The target is the glucose-specific EIIA component of the PTS system from Bacillales.

Target sequence: MFKNLFGKKNDVDKEIEITSPLNGKYVKLEDIPDPVFAEKMMGEGFGVDPTDGEVVAPVAGTVMQVFPTNHAVGIKTNNGLEVLIHIGLETVAMEGKGFEGHVSEGDKVEKGDKLVTFDMDLVKSEANSTISPVIITNSDVLESFDLKEVTDLDRADTVVASASIK

Starting binder sequence: ETTLERLLKLDDDSTTIVTALLFFLKKFVENKSESYKEQYKEIHDKQYSGEYSVKELKKEIKKFINQ

Every structure and binding effect described here is predicted by computation, not measured.

Candidate 1 carries the binder mutation F24→N. How does its predicted affinity compare with that of the reference (the best design so far, here the starting binder)?

Prediction: Affinity decreases. F24, in the binder's second helix, rests against the target's M42 and T137, whereas asparagine only grazes M42. The small polar side chain probably leaves this patch poorly covered, and new contacts elsewhere, with the target's A93 and M64 backbone, do not compensate. F24 stays.

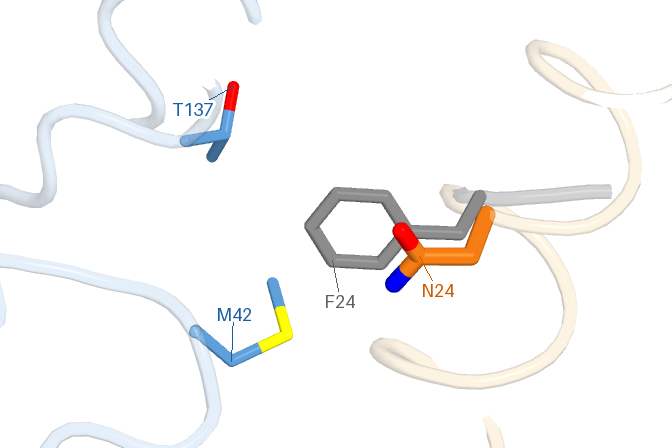
F24→N, with the old side chain in gray, the new one in orange and the target's M42 and T137 in blue. These views use one predicted model apiece and draw its polar contacts as dashes; only those that persist from model to model count as bonds in the text.

Claim: candidate 2, with K26→R, and the reference are predicted to bind about equally. True or false?

Prediction: False; the candidate binds worse. In helix 2, lysine and arginine both lie against the target's Q65 and form a salt bridge with its E105. The contacts do not explain the decline, and K26 is retained.

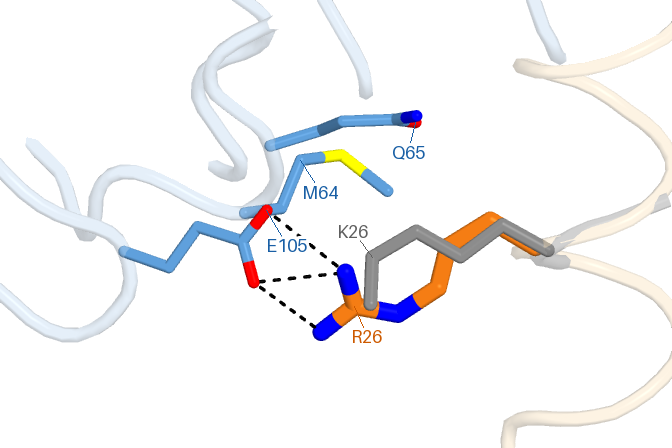
K26→R beside the target's M64, Q65 and E105.

How would you describe the modelled impact of K27→M, candidate 3, on binding?

Prediction: Negligible, most likely. This helix 2 position gives up a salt bridge with the target's E82 and gains a nonpolar contact with its M64. The two effects may roughly cancel. The reference keeps K27.

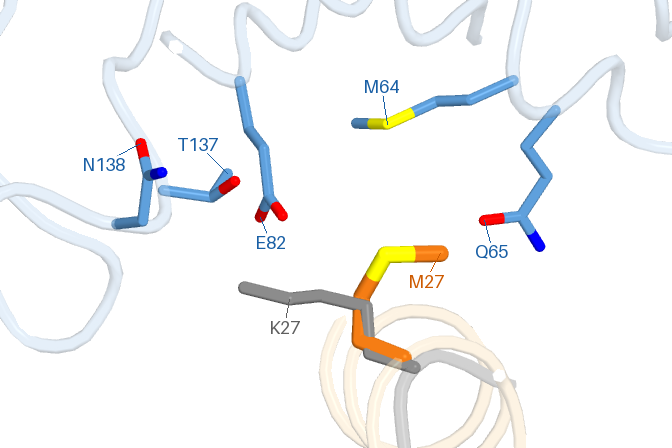
K27→M with nearby target residues, including M64 and E82.

True or false: Y48→F is expected to make candidate 4 a weaker binder.

Prediction: False, it becomes a much stronger binder. Tyrosine, in helix 3, contacts the target's P68 and T69. Phenylalanine keeps both and also reaches the target's F67 and V92. Elsewhere, binder L7 meets target M41, and binder T15 meets target A93. The mutation removes only a hydroxyl group, which is costly to bury without a hydrogen-bond partner, so the ring can probably settle more fully into this largely nonpolar patch. Candidate 4 becomes the reference.

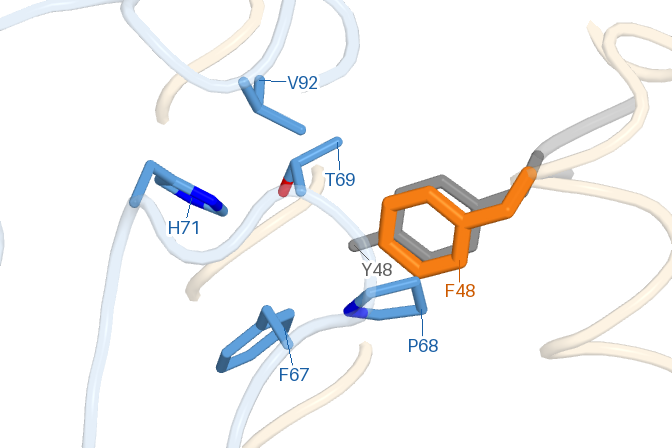
Y48→F among the target's F67, P68, T69, H71 and V92.

What effect does L10→I, in candidate 5, have on computed affinity?

Prediction: No discernible effect. Either side chain reaches from a binder loop to the target's M41, as seems reasonable for hydrophobic residues of equal size. Binder L7 loses its own contact with M41 at no evident cost. The mutation is not kept.

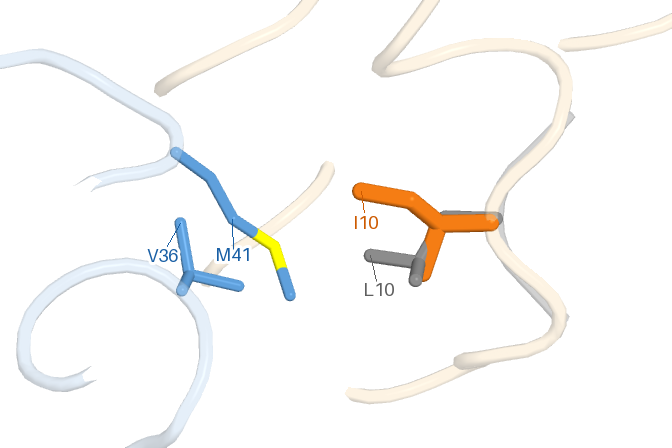
L10→I next to the target's V36 and M41.

Claim: candidate 6, with K26→L, matches the reference in predicted binding. True or false?

Prediction: False; the candidate binds worse. Leucine still leans on the target's Q65 but has no charge to pair with its E105. Losing that salt bridge may contribute, although arginine kept it and also fared worse. The site seems to prefer lysine for more than its charge, and K26 stays.

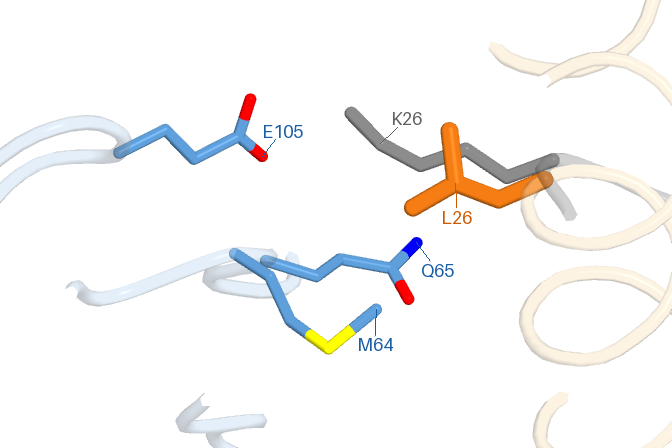
K26→L with the target's M64, Q65 and E105.

What impact would you expect F64→L, candidate 7, to have on binding?

Prediction: Probably negligible. Neither residue at this helix 4 position makes lasting contact with the target, so there is little interface to gain or lose. The contact between binder L7 and target M41 again drops out, and the reference is unchanged.

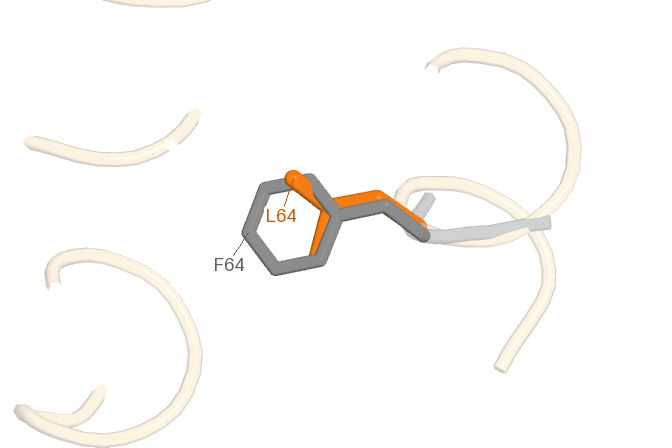
F64→L, with no target residue close enough to be drawn.

True or false: L10→F weakens the modelled binding of candidate 8.

Prediction: False, binding becomes stronger. Where leucine touches only the target's M41, phenylalanine also spreads across its P35, V36 and E39. Nearby, binder S14 gains a hydrogen bond to target D34 and a contact with target E90, and the backbone of binder T15 hydrogen-bonds to E90. The broad ring probably covers surface that leucine and isoleucine cannot, and the new polar contacts may help too. Candidate 8, carrying F10 and F48, becomes the reference.

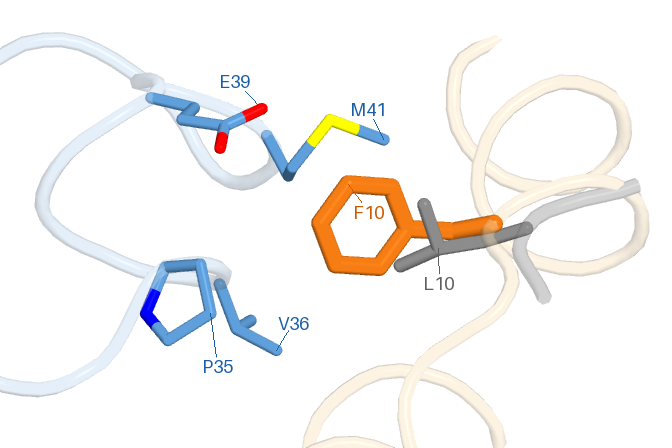
L10→F alongside the target's P35, V36, E39 and M41.

Candidate 9 carries F48→Y. What happens to its predicted affinity for the target?

Prediction: Affinity decreases sharply. With the hydroxyl restored, the ring keeps the target's P68 but loses its F67, T69 and V92. The recently gained contacts of binder S14 and T15 with target D34 and E90 also disappear, while binder T15 and I17 pick up target V92 and V36, respectively. This supports the idea that the patch suits a wholly nonpolar ring. F48 stays.

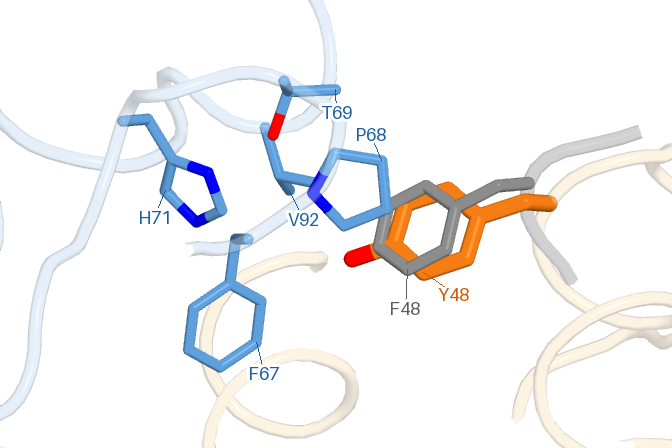
F48→Y near the target's F67, P68, T69, H71 and V92.

Claim: candidate 10, with T16→M, is computed to bind about as well as the reference. True or false?

Prediction: False; it binds far worse. T16, in helix 2, hydrogen-bonds to the target's D34 and E90 backbone while nestling against its V36 and F37. Methionine touches the target's D34, L89 and E90 but makes neither hydrogen bond and leaves V36 and F37. Binder F10, S14 and T15 lose contacts as well. The site probably needs a compact side chain with a hydroxyl, and T16 is retained.

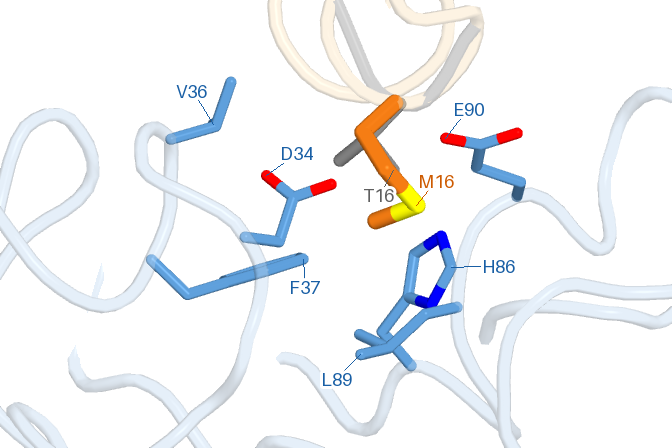
T16→M surrounded by the target's D34, V36, F37, H86, L89 and E90.

Candidate 11 repeats F64→L, now on the reference containing F10. How would you describe its predicted impact on binding?

Prediction: Negligible, most likely. This helix 4 position still has no persistent contact with the target, whichever residue it holds. The reference keeps F64.

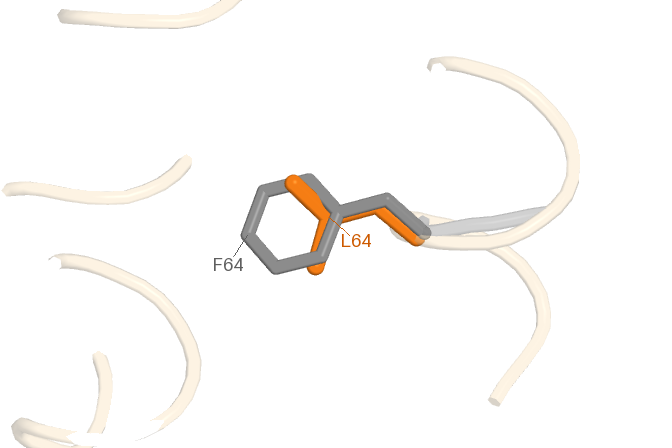
F64→L on the binder, with no target residue near enough to show.

True or false: E56→K makes candidate 12 a weaker binder in the predictions.

Prediction: False; its binding barely shifts. The mutation reverses a charge in helix 4, but neither glutamate nor lysine steadily engages the target, which probably explains the indifference. E56 stays.

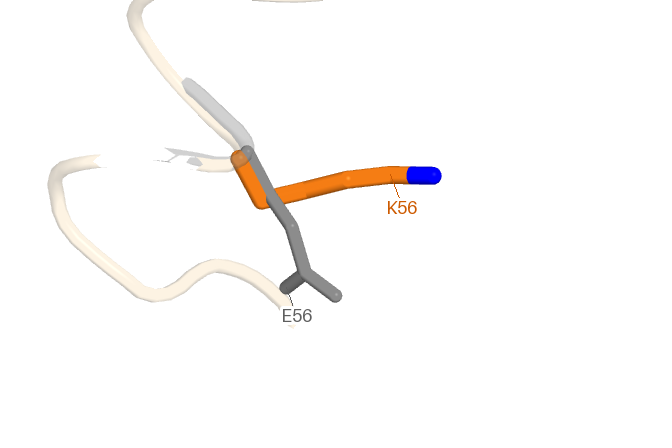
E56→K, with no target residue within drawing distance.

How does L22→V affect the computed affinity of candidate 13?

Prediction: There is no discernible effect. Leucine, in helix 2, only brushes the target's Q65 and F67. Valine sits more firmly against F67, and binder T19 gains a hydrogen bond to target H86. These added contacts bring no clear benefit, and the mutation is not carried forward.

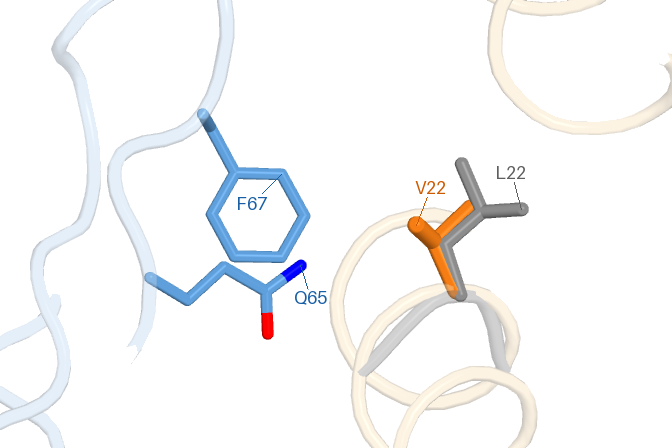
L22→V beside the target's Q65 and F67.

Claim: candidate 14, with H44→N, and the reference are expected to bind about equally. True or false?

Prediction: True, about equally. Histidine, in helix 3, rests on the target's P68, which the smaller asparagine scarcely reaches. That contact appears to contribute little, perhaps because binder F48 also covers P68. The reference retains H44.

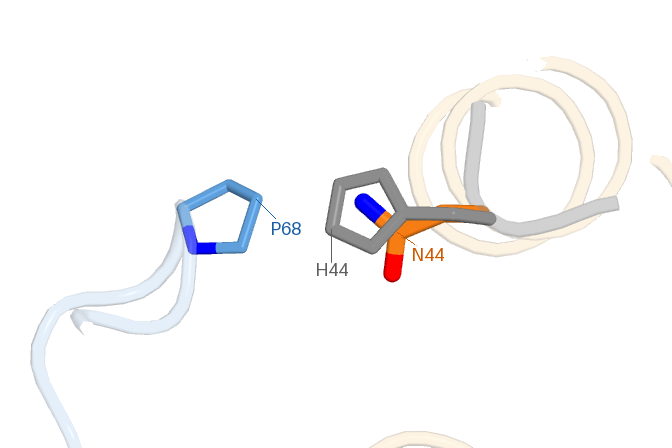
H44→N next to the target's P68.

How would you describe the modelled impact of F24→S, candidate 15, on binding?

Prediction: Negative, most likely. Serine loses the target's T137 and only skims its M42, much as asparagine does. Binder T15 also loses its hydrogen bonds to target E90. New contacts from binder L7, I17 and T19 apparently cannot replace what the large nonpolar ring provides, and F24 stays.

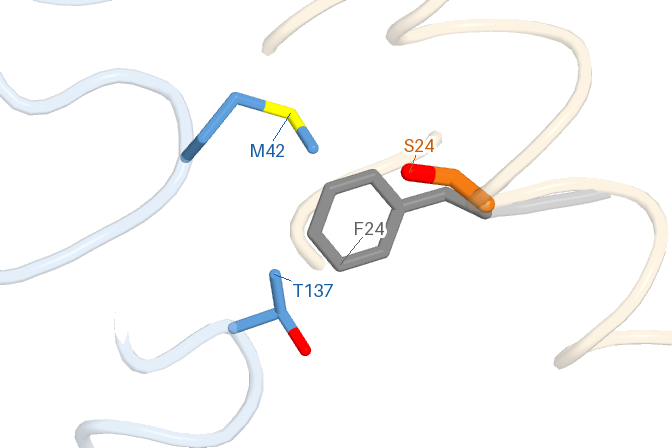
F24→S with the target's M42 and T137.

True or false: A20→Y is predicted to make candidate 16 a weaker binder.

Prediction: True, it becomes much weaker. Alanine, in helix 2, sits against the target's M42. Tyrosine adds the target's F37, L84 and H86, but binder T15 loses its hydrogen bonds to target E90, and binder K26 comes away from target Q65. Losses on both sides of the mutation suggest that the bulky ring wedges the helix out of position, so touching more residues need not mean a better fit. A20 is retained.

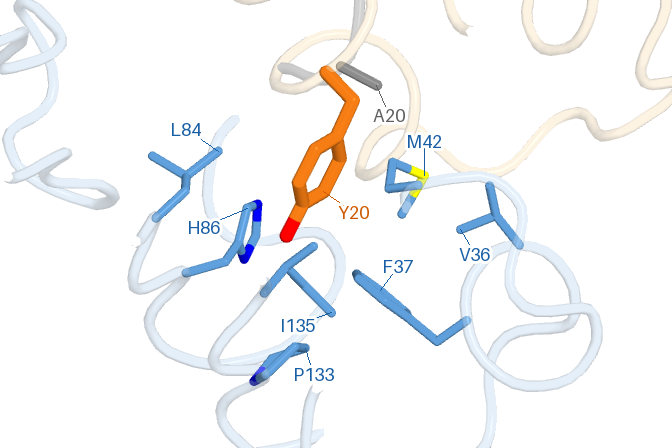
A20→Y among target residues including F37, M42, L84 and H86.

What is the effect of F24→Q on the predicted affinity of candidate 17?

Prediction: Affinity decreases. Glutamine reaches the target's M42 and T137 but makes only glancing contact with them. Binder I17 gains target V36, while binder T15 again loses its hydrogen bonds to target E90. Together with asparagine and serine, this suggests that polar side chains cannot reproduce the ring's hydrophobic packing. F24 stays.

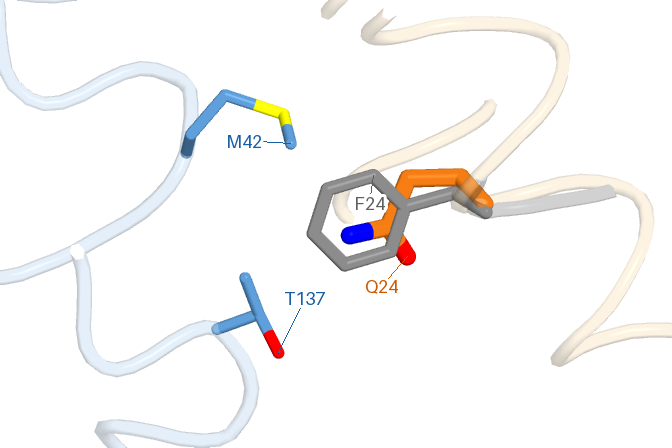
F24→Q near the target's M42 and T137.

Claim: candidate 18, with T16→I, and the reference have about equal modelled affinity. True or false?

Prediction: False; the candidate binds far worse. Isoleucine is branched like threonine, preserves the packing against the target's D34, V36 and F37, and also touches its L89 and E90. However, the hydrogen bonds to D34 and the E90 backbone are gone, as are those from binder T15 to E90, and binder F23 loses target F67. Since methionine also fares much worse, the missing hydroxyl is a likely cause, although extra bulk may contribute in both cases. T16 stays.

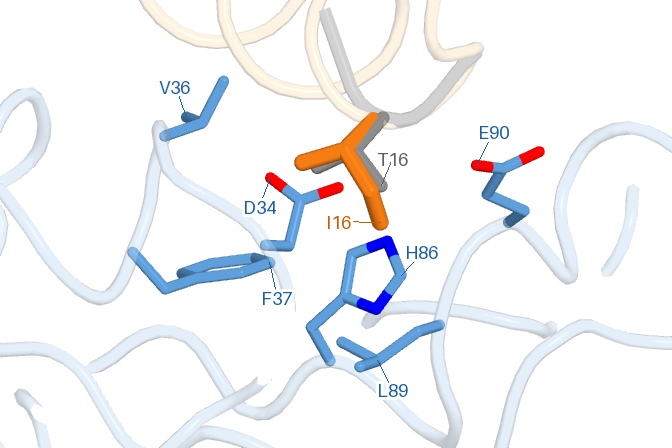
T16→I amid the target's D34, V36, F37, H86, L89 and E90.

The best design overall is candidate 8, which combines Y48→F and L10→F. It is predicted to bind far better than the starting binder, and its interface is modelled with confidence.

Final binder sequence: ETTLERLLKFDDDSTTIVTALLFFLKKFVENKSESYKEQYKEIHDKQFSGEYSVKELKKEIKKFINQ

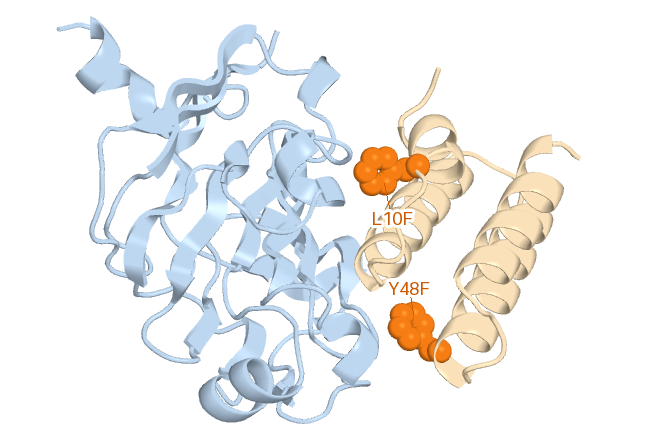
The whole final complex, with the target in pale blue, the binder in pale orange and the side chains from L10→F and Y48→F as orange spheres.

Against this target, the predictions favor a binder that lays helix 2 along the surface, supported by nonpolar aromatic rings. Binder F48 covers the target's F67, P68, T69 and V92, binder F10 spans its P35, V36, E39 and M41, and binder F24 covers its M42 and T137. Binder T19 and F23 also sit in the interface, though no mutation tests them.

Along helix 2, the predictions favor a small hydroxyl-bearing threonine at binder position 16, facing target D34 and E90, a compact alanine at 20, and lysine at 26, paired with target E105. Binder positions 22, 27 and 44 tolerate the substitutions tried without benefiting, as do 56 and 64 outside the interface.

The binder changes that the predictions argue against are tyrosine at 48, smaller polar residues at 24, larger nonpolar residues at 16, a bulky ring at 20, and arginine or leucine at 26.